The target is serine-threonine kinase receptor-associated protein.

Target sequence: MRPILLQGHERSITQIKYNREGDLLFSVAKDTVTNVWYSVNGERLGTYNGHTGAVWCVDCDWDTKNVLTGSADNSCRLWDCQTGKQLALLETNSAVRTCGFDYSGNIIMFSTDKQMGYQCFLNFFDLRDPQQIGTCT

Starting minibinder sequence: SIDNPNVDPAKVRKFLEELLKEAKDPKIRKKIRKALRGGPKDQIALLRELHARSEIDDNLLSAIESFMFSV

In silico complex, binder last:
């Protein structure tokens, strides 16, 4: 048995996900880095940079157009899969531990931790409403 | 950020008190109690130390980073 070594994270990987077609692999870790790899050979295709805390969760939409990440930096971020450009930043009051797209890719979901008297919340955003999408830079 | 010189010391103390309720490792609990007997500089120094540790459990790390970013 010969595993493929993925080098590109300096701290523990917290989640990995395939895209639907299974040709891309996304990894997130405590080192604030999100990587995308070819699944067949483990070649790193790119990195999504912007998070300033441990990244807990990652998802890719059905059409492999967008990537969603959640972090201890109190944000959920949306990325263009191909270019790596940050498309949106959704600020939260506490760490984002889980996140995902619906089937259509138009709705994102994410959960936040209990912190400083705040309850755990499950949040939904419709990406088709431009006023709900955070600052893209 | 935790490096801001205007960080409210009462918020740091309150956070450490809440963190102590959640911490299970006796060594970490002892460090938190020691920092709570000290001043704000001791308390901020502990948060930086815990943030740098690779062996701290994920829930504590997540809470610490979320707090450090929020202030």
């Amino acid at each position: 048995m010969r595993p493929i070594l993925l080098q590109g994270h300096e701290r523990s990987i917290t989640q990995i996900k395939y895209n639907r077609e299974g040709d891309l692999l996304f990894s997130v870790a405590k080192d604030t880095v999100t990587n995308v790899w070819y699944s067949v050979n483990g070649e790193r295709l790119g990195t999504y940079n912007g998070h300033t805390g441990a990244v807990w969760c990652v998802d890719c939409d059905w059409d492999t157009k967008n990537v969603l990440t959640g972090s201890a930096d109190n944000s959920c971020r949306l990325w263009d899969c191909q270019t790596g450009k940050q498309l949106a930043l959704l600020e939260t009051n506490s760490a984002v531990r889980t996140c995902g797209f619906d089937y259509s890719g138009n709705i994102i979901m994410f959960s936040t931790d209990k912190q400083m008297g705040y309850q755990c919340f499950l949040n939904f955003f419709d990406l088709r409403d431009p006023q709900q999408i955070g600052t893209c830079t | 950020s935790i490096d801001n010189p205007n960080v409210d010391p009462a918020k740091v103390r309150k956070f450490l008190e809440e963190l102590l309720k959640e911490a299970k490792d006796p060594k970490i609990r002892k460090k938190i109690r020691k920092a709570l007997r000290g001043g704000p500089k001791d308390q901020i120094a502990l948060l930086r130390e815990l943030h740098a540790r690779s062996e701290i459990d994920d829930n504590l790390l997540s809470a610490i980073e979320s707090f450090m970013f929020s202030v």

All structures and binding effects described here are computed predictions, not laboratory measurements.

## Mutant 1: S62->D

Binder S62, in helix 4, lies against the target's W56 and hydrogen bonds to it. Changing it to aspartate is predicted to diminish binding sharply. The mutant cannot be placed reliably on the target, possibly because a charged carboxylate is costly to bury beside the indole ring.

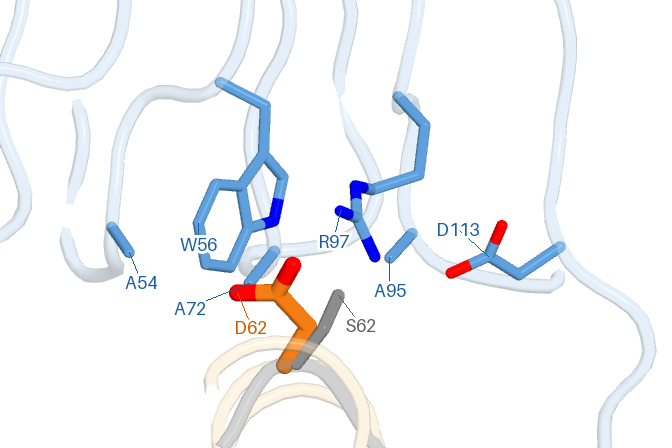
S62->D is overlaid on the earlier pose near target W56 and R97, with the old side chain gray, the new one orange and target residues blue. Dashes in these pictures mark polar contacts in a single prediction; the text counts only contacts that most of the models share.

## Mutant 2: E65->Q

Glutamine replaces binder E65, a helix 4 residue that rests on target G53 and A72 and hydrogen bonds to the backbone of A54. Predicted affinity is lower, and the binding mode becomes uncertain. The two side chains are nearly the same size, which suggests that this target loop prefers a carboxylate as its hydrogen bond acceptor.

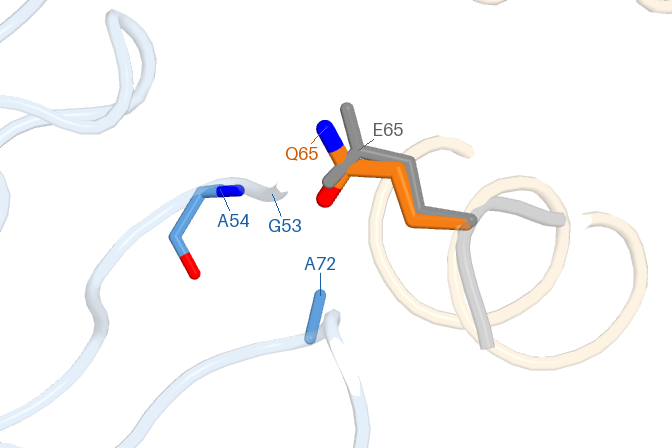
E65->Q is shown with target G53, A54 and A72.

## Mutant 3: S66->Y

In helix 4, binder S66 makes backbone hydrogen bonds to target A72 and N74, and its hydroxyl also bonds to N74. With tyrosine here, the mutant scores far below the working design, which is still the starting sequence. No dependable pose emerges. The ring is probably too large for a spot where the two backbones meet.

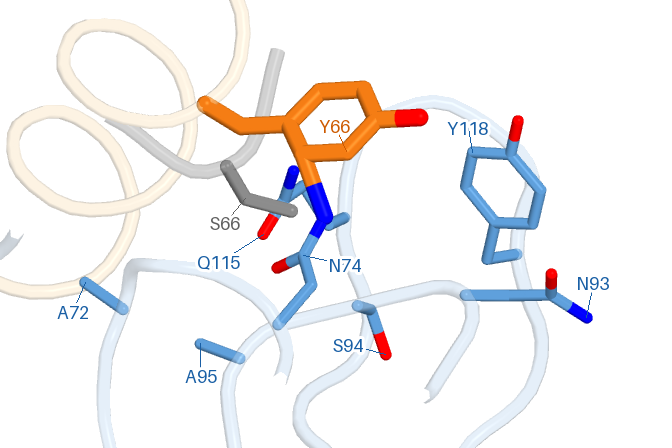
S66->Y appears among target A72, N74, S94 and A95.

## Mutant 4: D58->F

Binder D58, also in helix 4, forms a salt bridge with target K30 and leans on target W56. The phenylalanine mutant is predicted to bind much more weakly. Its contacts are uncertain, but it cannot form the salt bridge, and its bulk may also crowd the tryptophan.

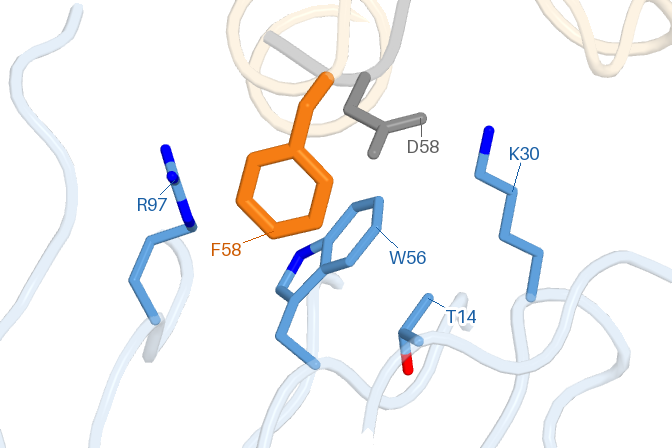
D58->F is shown beside target K30, W56 and R97.

## Mutant 5: S66->N

This mutation puts asparagine in place of binder S66, the hydrogen bond partner of target A72 and N74. Predicted affinity is far lower, with no trustworthy placement of the binder. Since both asparagine and tyrosine fare poorly, polarity alone seems insufficient, and serine's small size probably matters.

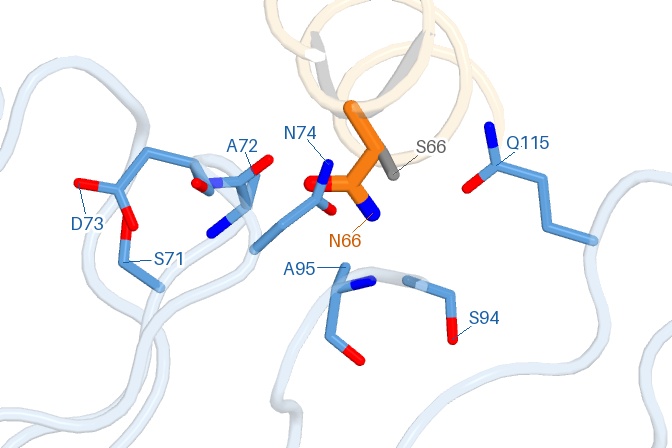
S66->N is overlaid on the earlier pose near target A72, N74 and A95.

## Mutant 6: F15->L

Binder F15, in helix 1, sits against target M116. Swapping it for leucine is predicted to boost binding, and this mutant becomes the working design. L15 keeps the methionine contact, while binder K14 now touches M116 and binder E18 hydrogen bonds to its backbone. The backbone of binder A63 also gains a bond to target Q115. In this sequence, the smaller side chain may let its neighbors settle around the target loop.

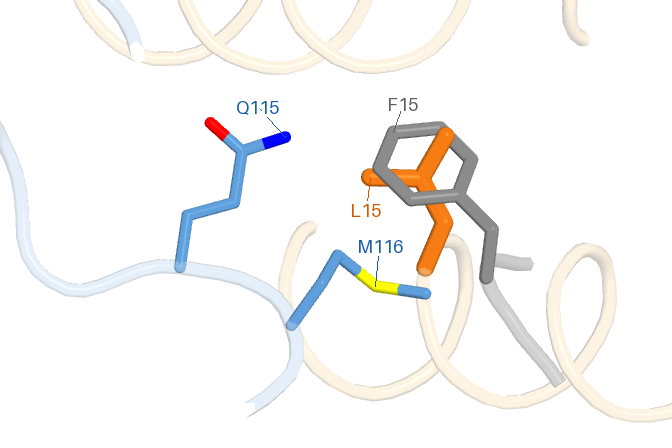
F15->L is shown with target Q115 and M116.

## Mutant 7: I56->G

Binder I56 lies in a loop and only grazes target R11 and K30. Reduced to glycine, it gives a mutant that scores far below the working design and has no reliable pose. Such light contacts hardly explain the loss. The isoleucine may instead support the loop leading into helix 4, which glycine would loosen.

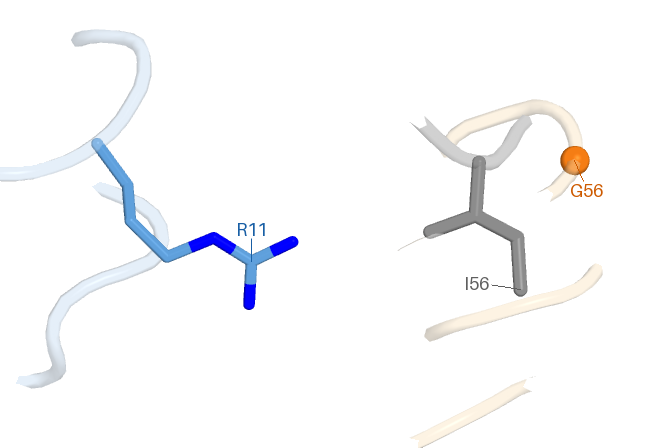
I56->G is overlaid on the earlier pose near target R11.

## Mutant 8: S54->E

Glutamate replaces binder S54, a loop residue in marginal contact with target R11. The mutant is predicted to bind more tightly and is carried forward. E54 is still only at the edge of the arginine's reach and forms no salt bridge, so the contacts leave the gain unexplained.

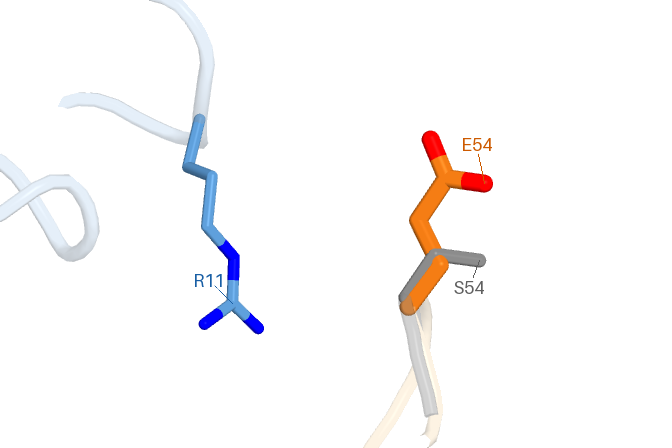
S54->E is shown near target R11.

## Mutant 9: K11->E

This mutation reverses the charge of binder K11, which lies along target M116 from helix 1. Predicted affinity is essentially unchanged, and the working design keeps lysine. E11 still touches the methionine, although binder E65 loses its contact with target A72. The carbon stem common to both side chains probably matters more here than the charge.

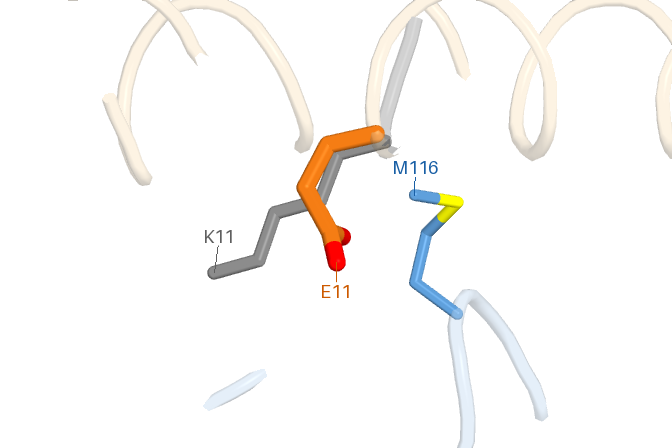
K11->E appears next to target M116.

## Mutant 10: R53->D

Binder R53, in the loop before helix 4, just brushes target R11. The aspartate mutant scores above the working design and takes its place. D53 has equally little direct contact. Removing a positive charge near the target's arginine could ease repulsion, but no new bond accounts for the result.

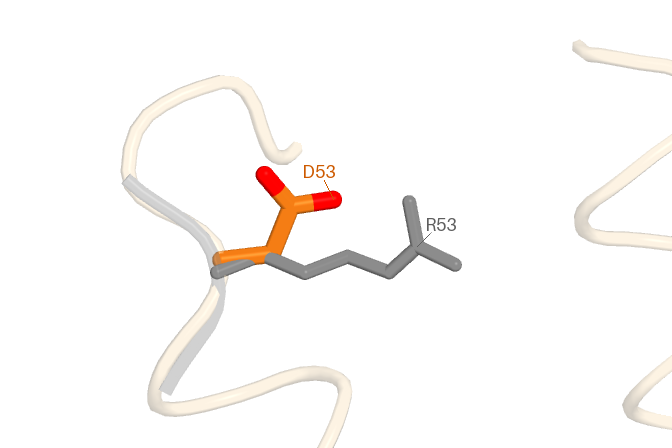
R53->D is shown with no target residue close enough to draw.

## Mutant 11: E18->N

From helix 1, binder E18 touches target M116 and hydrogen bonds to its backbone. Asparagine is predicted to diminish binding. N18 only skims target M116 and G117, and binder L15 loses its contact with the methionine. The shorter side chain apparently cannot reach the backbone to hold this loop close.

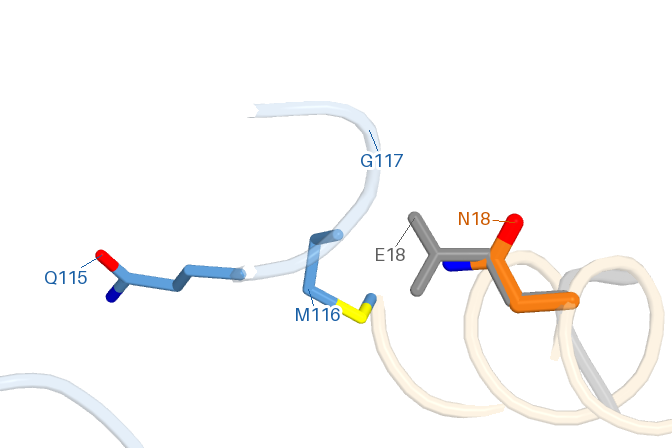
E18->N is shown with target Q115, M116 and G117.

## Mutant 12: A63->T

Threonine replaces binder A63, whose backbone in helix 4 hydrogen bonds to target Q115. This mutant scores below the working design. T63 bonds to Q115 through its side chain instead, and binder S66 also gains a bond to it, while binder K11 leaves target M116. The branched side chain may shift the fit enough to outweigh the new bonds.

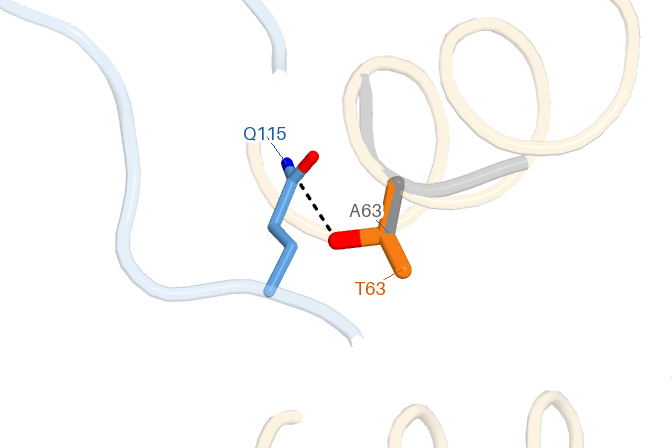
A63->T appears beside target Q115.

## Mutant 13: E65->Y

Binder E65, which contacts target G53 and A72 and bonds to the A54 backbone, is changed to tyrosine. The mutant is predicted to bind far more weakly, and its position on the target is unresolved. Like glutamine, tyrosine lacks the carboxylate, and its bulk may explain the steeper loss.

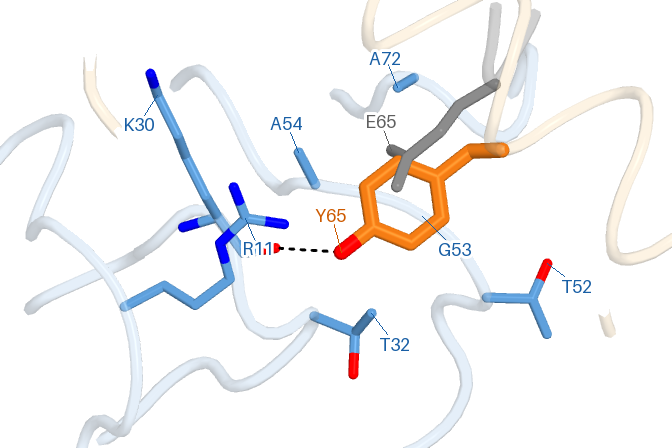
E65->Y is shown among target K30, G53, A54 and A72.

## Mutant 14: E54->P

Proline replaces binder E54, the loop residue in glancing contact with target R11. Predicted affinity is much lower. P54 keeps that faint contact, and binder S66 gains a hydrogen bond to target Q115, so the contacts do not explain the drop. Proline's restricted backbone may strain the loop.

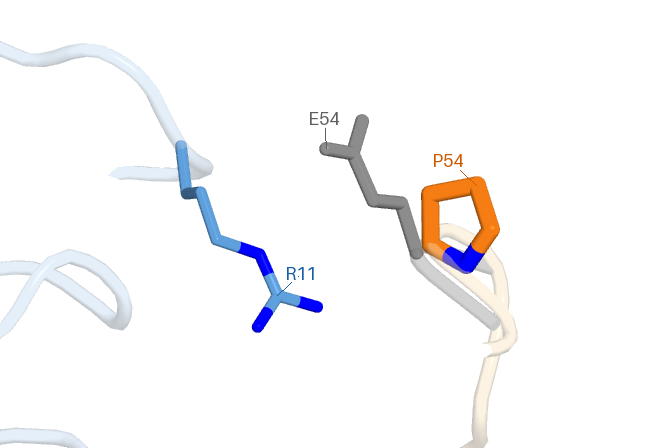
E54->P is shown near target R11.

## Mutant 15: E54->Q

Here binder E54, on the fringe of target R11, becomes its neutral counterpart, glutamine. The mutant scores about level with the working design, which retains glutamate. Q54 touches the arginine just as lightly. Negative charge is therefore unlikely to be the main reason glutamate scores above serine.

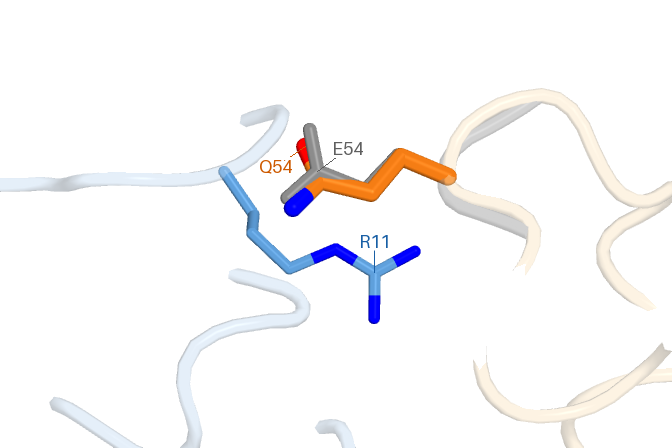
E54->Q appears with target R11.

## Mutant 16: E18->R

Arginine takes the place of binder E18, which rests on target M116 and bonds to its backbone. The mutation is predicted to diminish binding. R18 bonds to the backbone of target K114 and lies against Q115, but binder L15 loses target M116 and binder A63 loses its bond to Q115. As with asparagine, giving up the M116 backbone bond seems to loosen the surrounding fit.

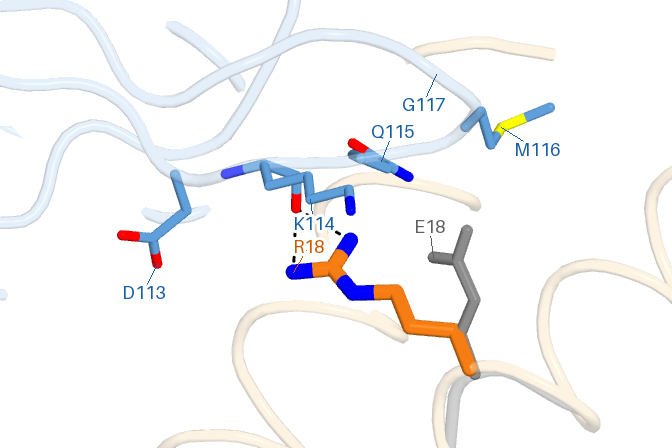
E18->R is shown with target K114, Q115 and M116.

## Mutant 17: F69->H

Binder F69, near the end of helix 4, lies over target T52 and D73. With histidine, predicted affinity is higher, and the mutation joins the working design. H69 preserves both contacts and adds hydrogen bonds to the side chain and backbone of T52. A ring that can hydrogen bond likely suits this polar patch better than a purely hydrophobic one.

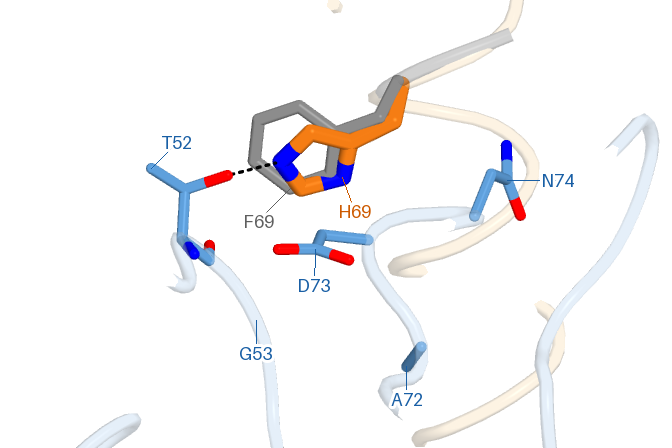
F69->H is shown beside target T52, G53 and D73.

## Mutant 18: D58->V

Valine replaces binder D58, the partner of target K30 and W56. The mutant is predicted to bind more weakly. V58 still touches the tryptophan, but the salt bridge is gone. Together with the phenylalanine result, this suggests that hydrophobic contact cannot make up for the charge pair.

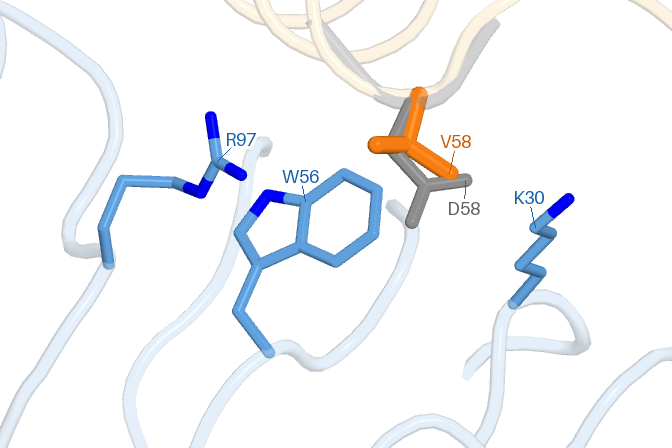
D58->V appears with target K30, W56 and R97.

## Mutant 19: L15->F

This mutation returns binder L15, which sits against target M116, to the starting phenylalanine. Predicted binding hardly changes, and leucine stays. F15 also contacts the methionine, while a hydrogen bond from binder S66 to target Q115 replaces the one from binder A63. Leucine's earlier advantage thus appears to depend on the rest of the sequence.

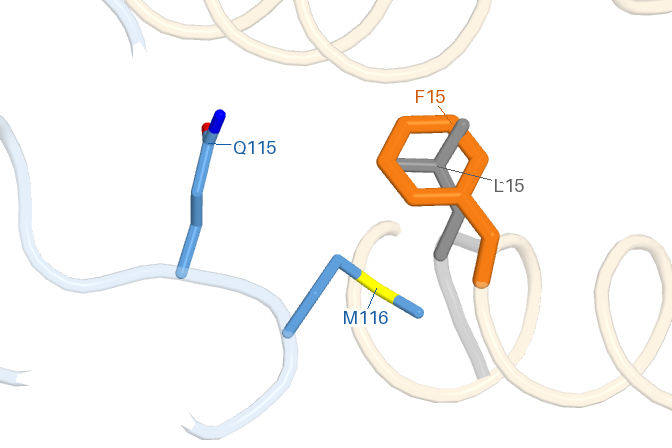
L15->F is shown with target Q115 and M116.

## The final design

The best design in the series carries F15->L, R53->D, S54->E and F69->H. It scores far above the starting design, and its interface is modelled with confidence.

Final sequence: SIDNPNVDPAKVRKLLEELLKEAKDPKIRKKIRKALRGGPKDQIALLRELHADEEIDDNLLSAIESFMHSV

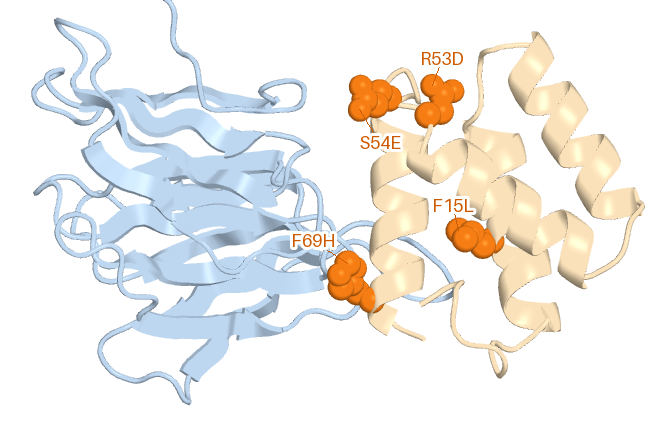
The whole final complex is shown with the target pale blue, the binder pale orange and the side chains that differ from the start as orange spheres.

## What the predictions favor

Binder helix 4 carries most of the interface, and the predictions favor closely fitted polar side chains along it. These are aspartate at 58 for target K30, serine at 62 against target W56, glutamate at 65 for the target's A54 backbone, and serine at 66 beside target A72 and N74. Alanine is preferred to threonine at 63, and histidine at 69 adds hydrogen bonds to target T52. Binder N59, L61 and F67 also contact the target but are untested.

Binder helix 1 forms a second patch around target M116. Here the predictions favor glutamate at 18 to reach the backbone, and accept leucine or phenylalanine at 15 and either lysine or glutamate at 11. In the binder loop near target R11, they favor aspartate over arginine at 53, and glutamate or glutamine at 54.

The binder changes to avoid are larger side chains at 63 and 66, aspartate at 62, loss of the carboxylate at 18, 58 or 65, and mutations likely to disturb the loop, namely proline at 54 and glycine at 56.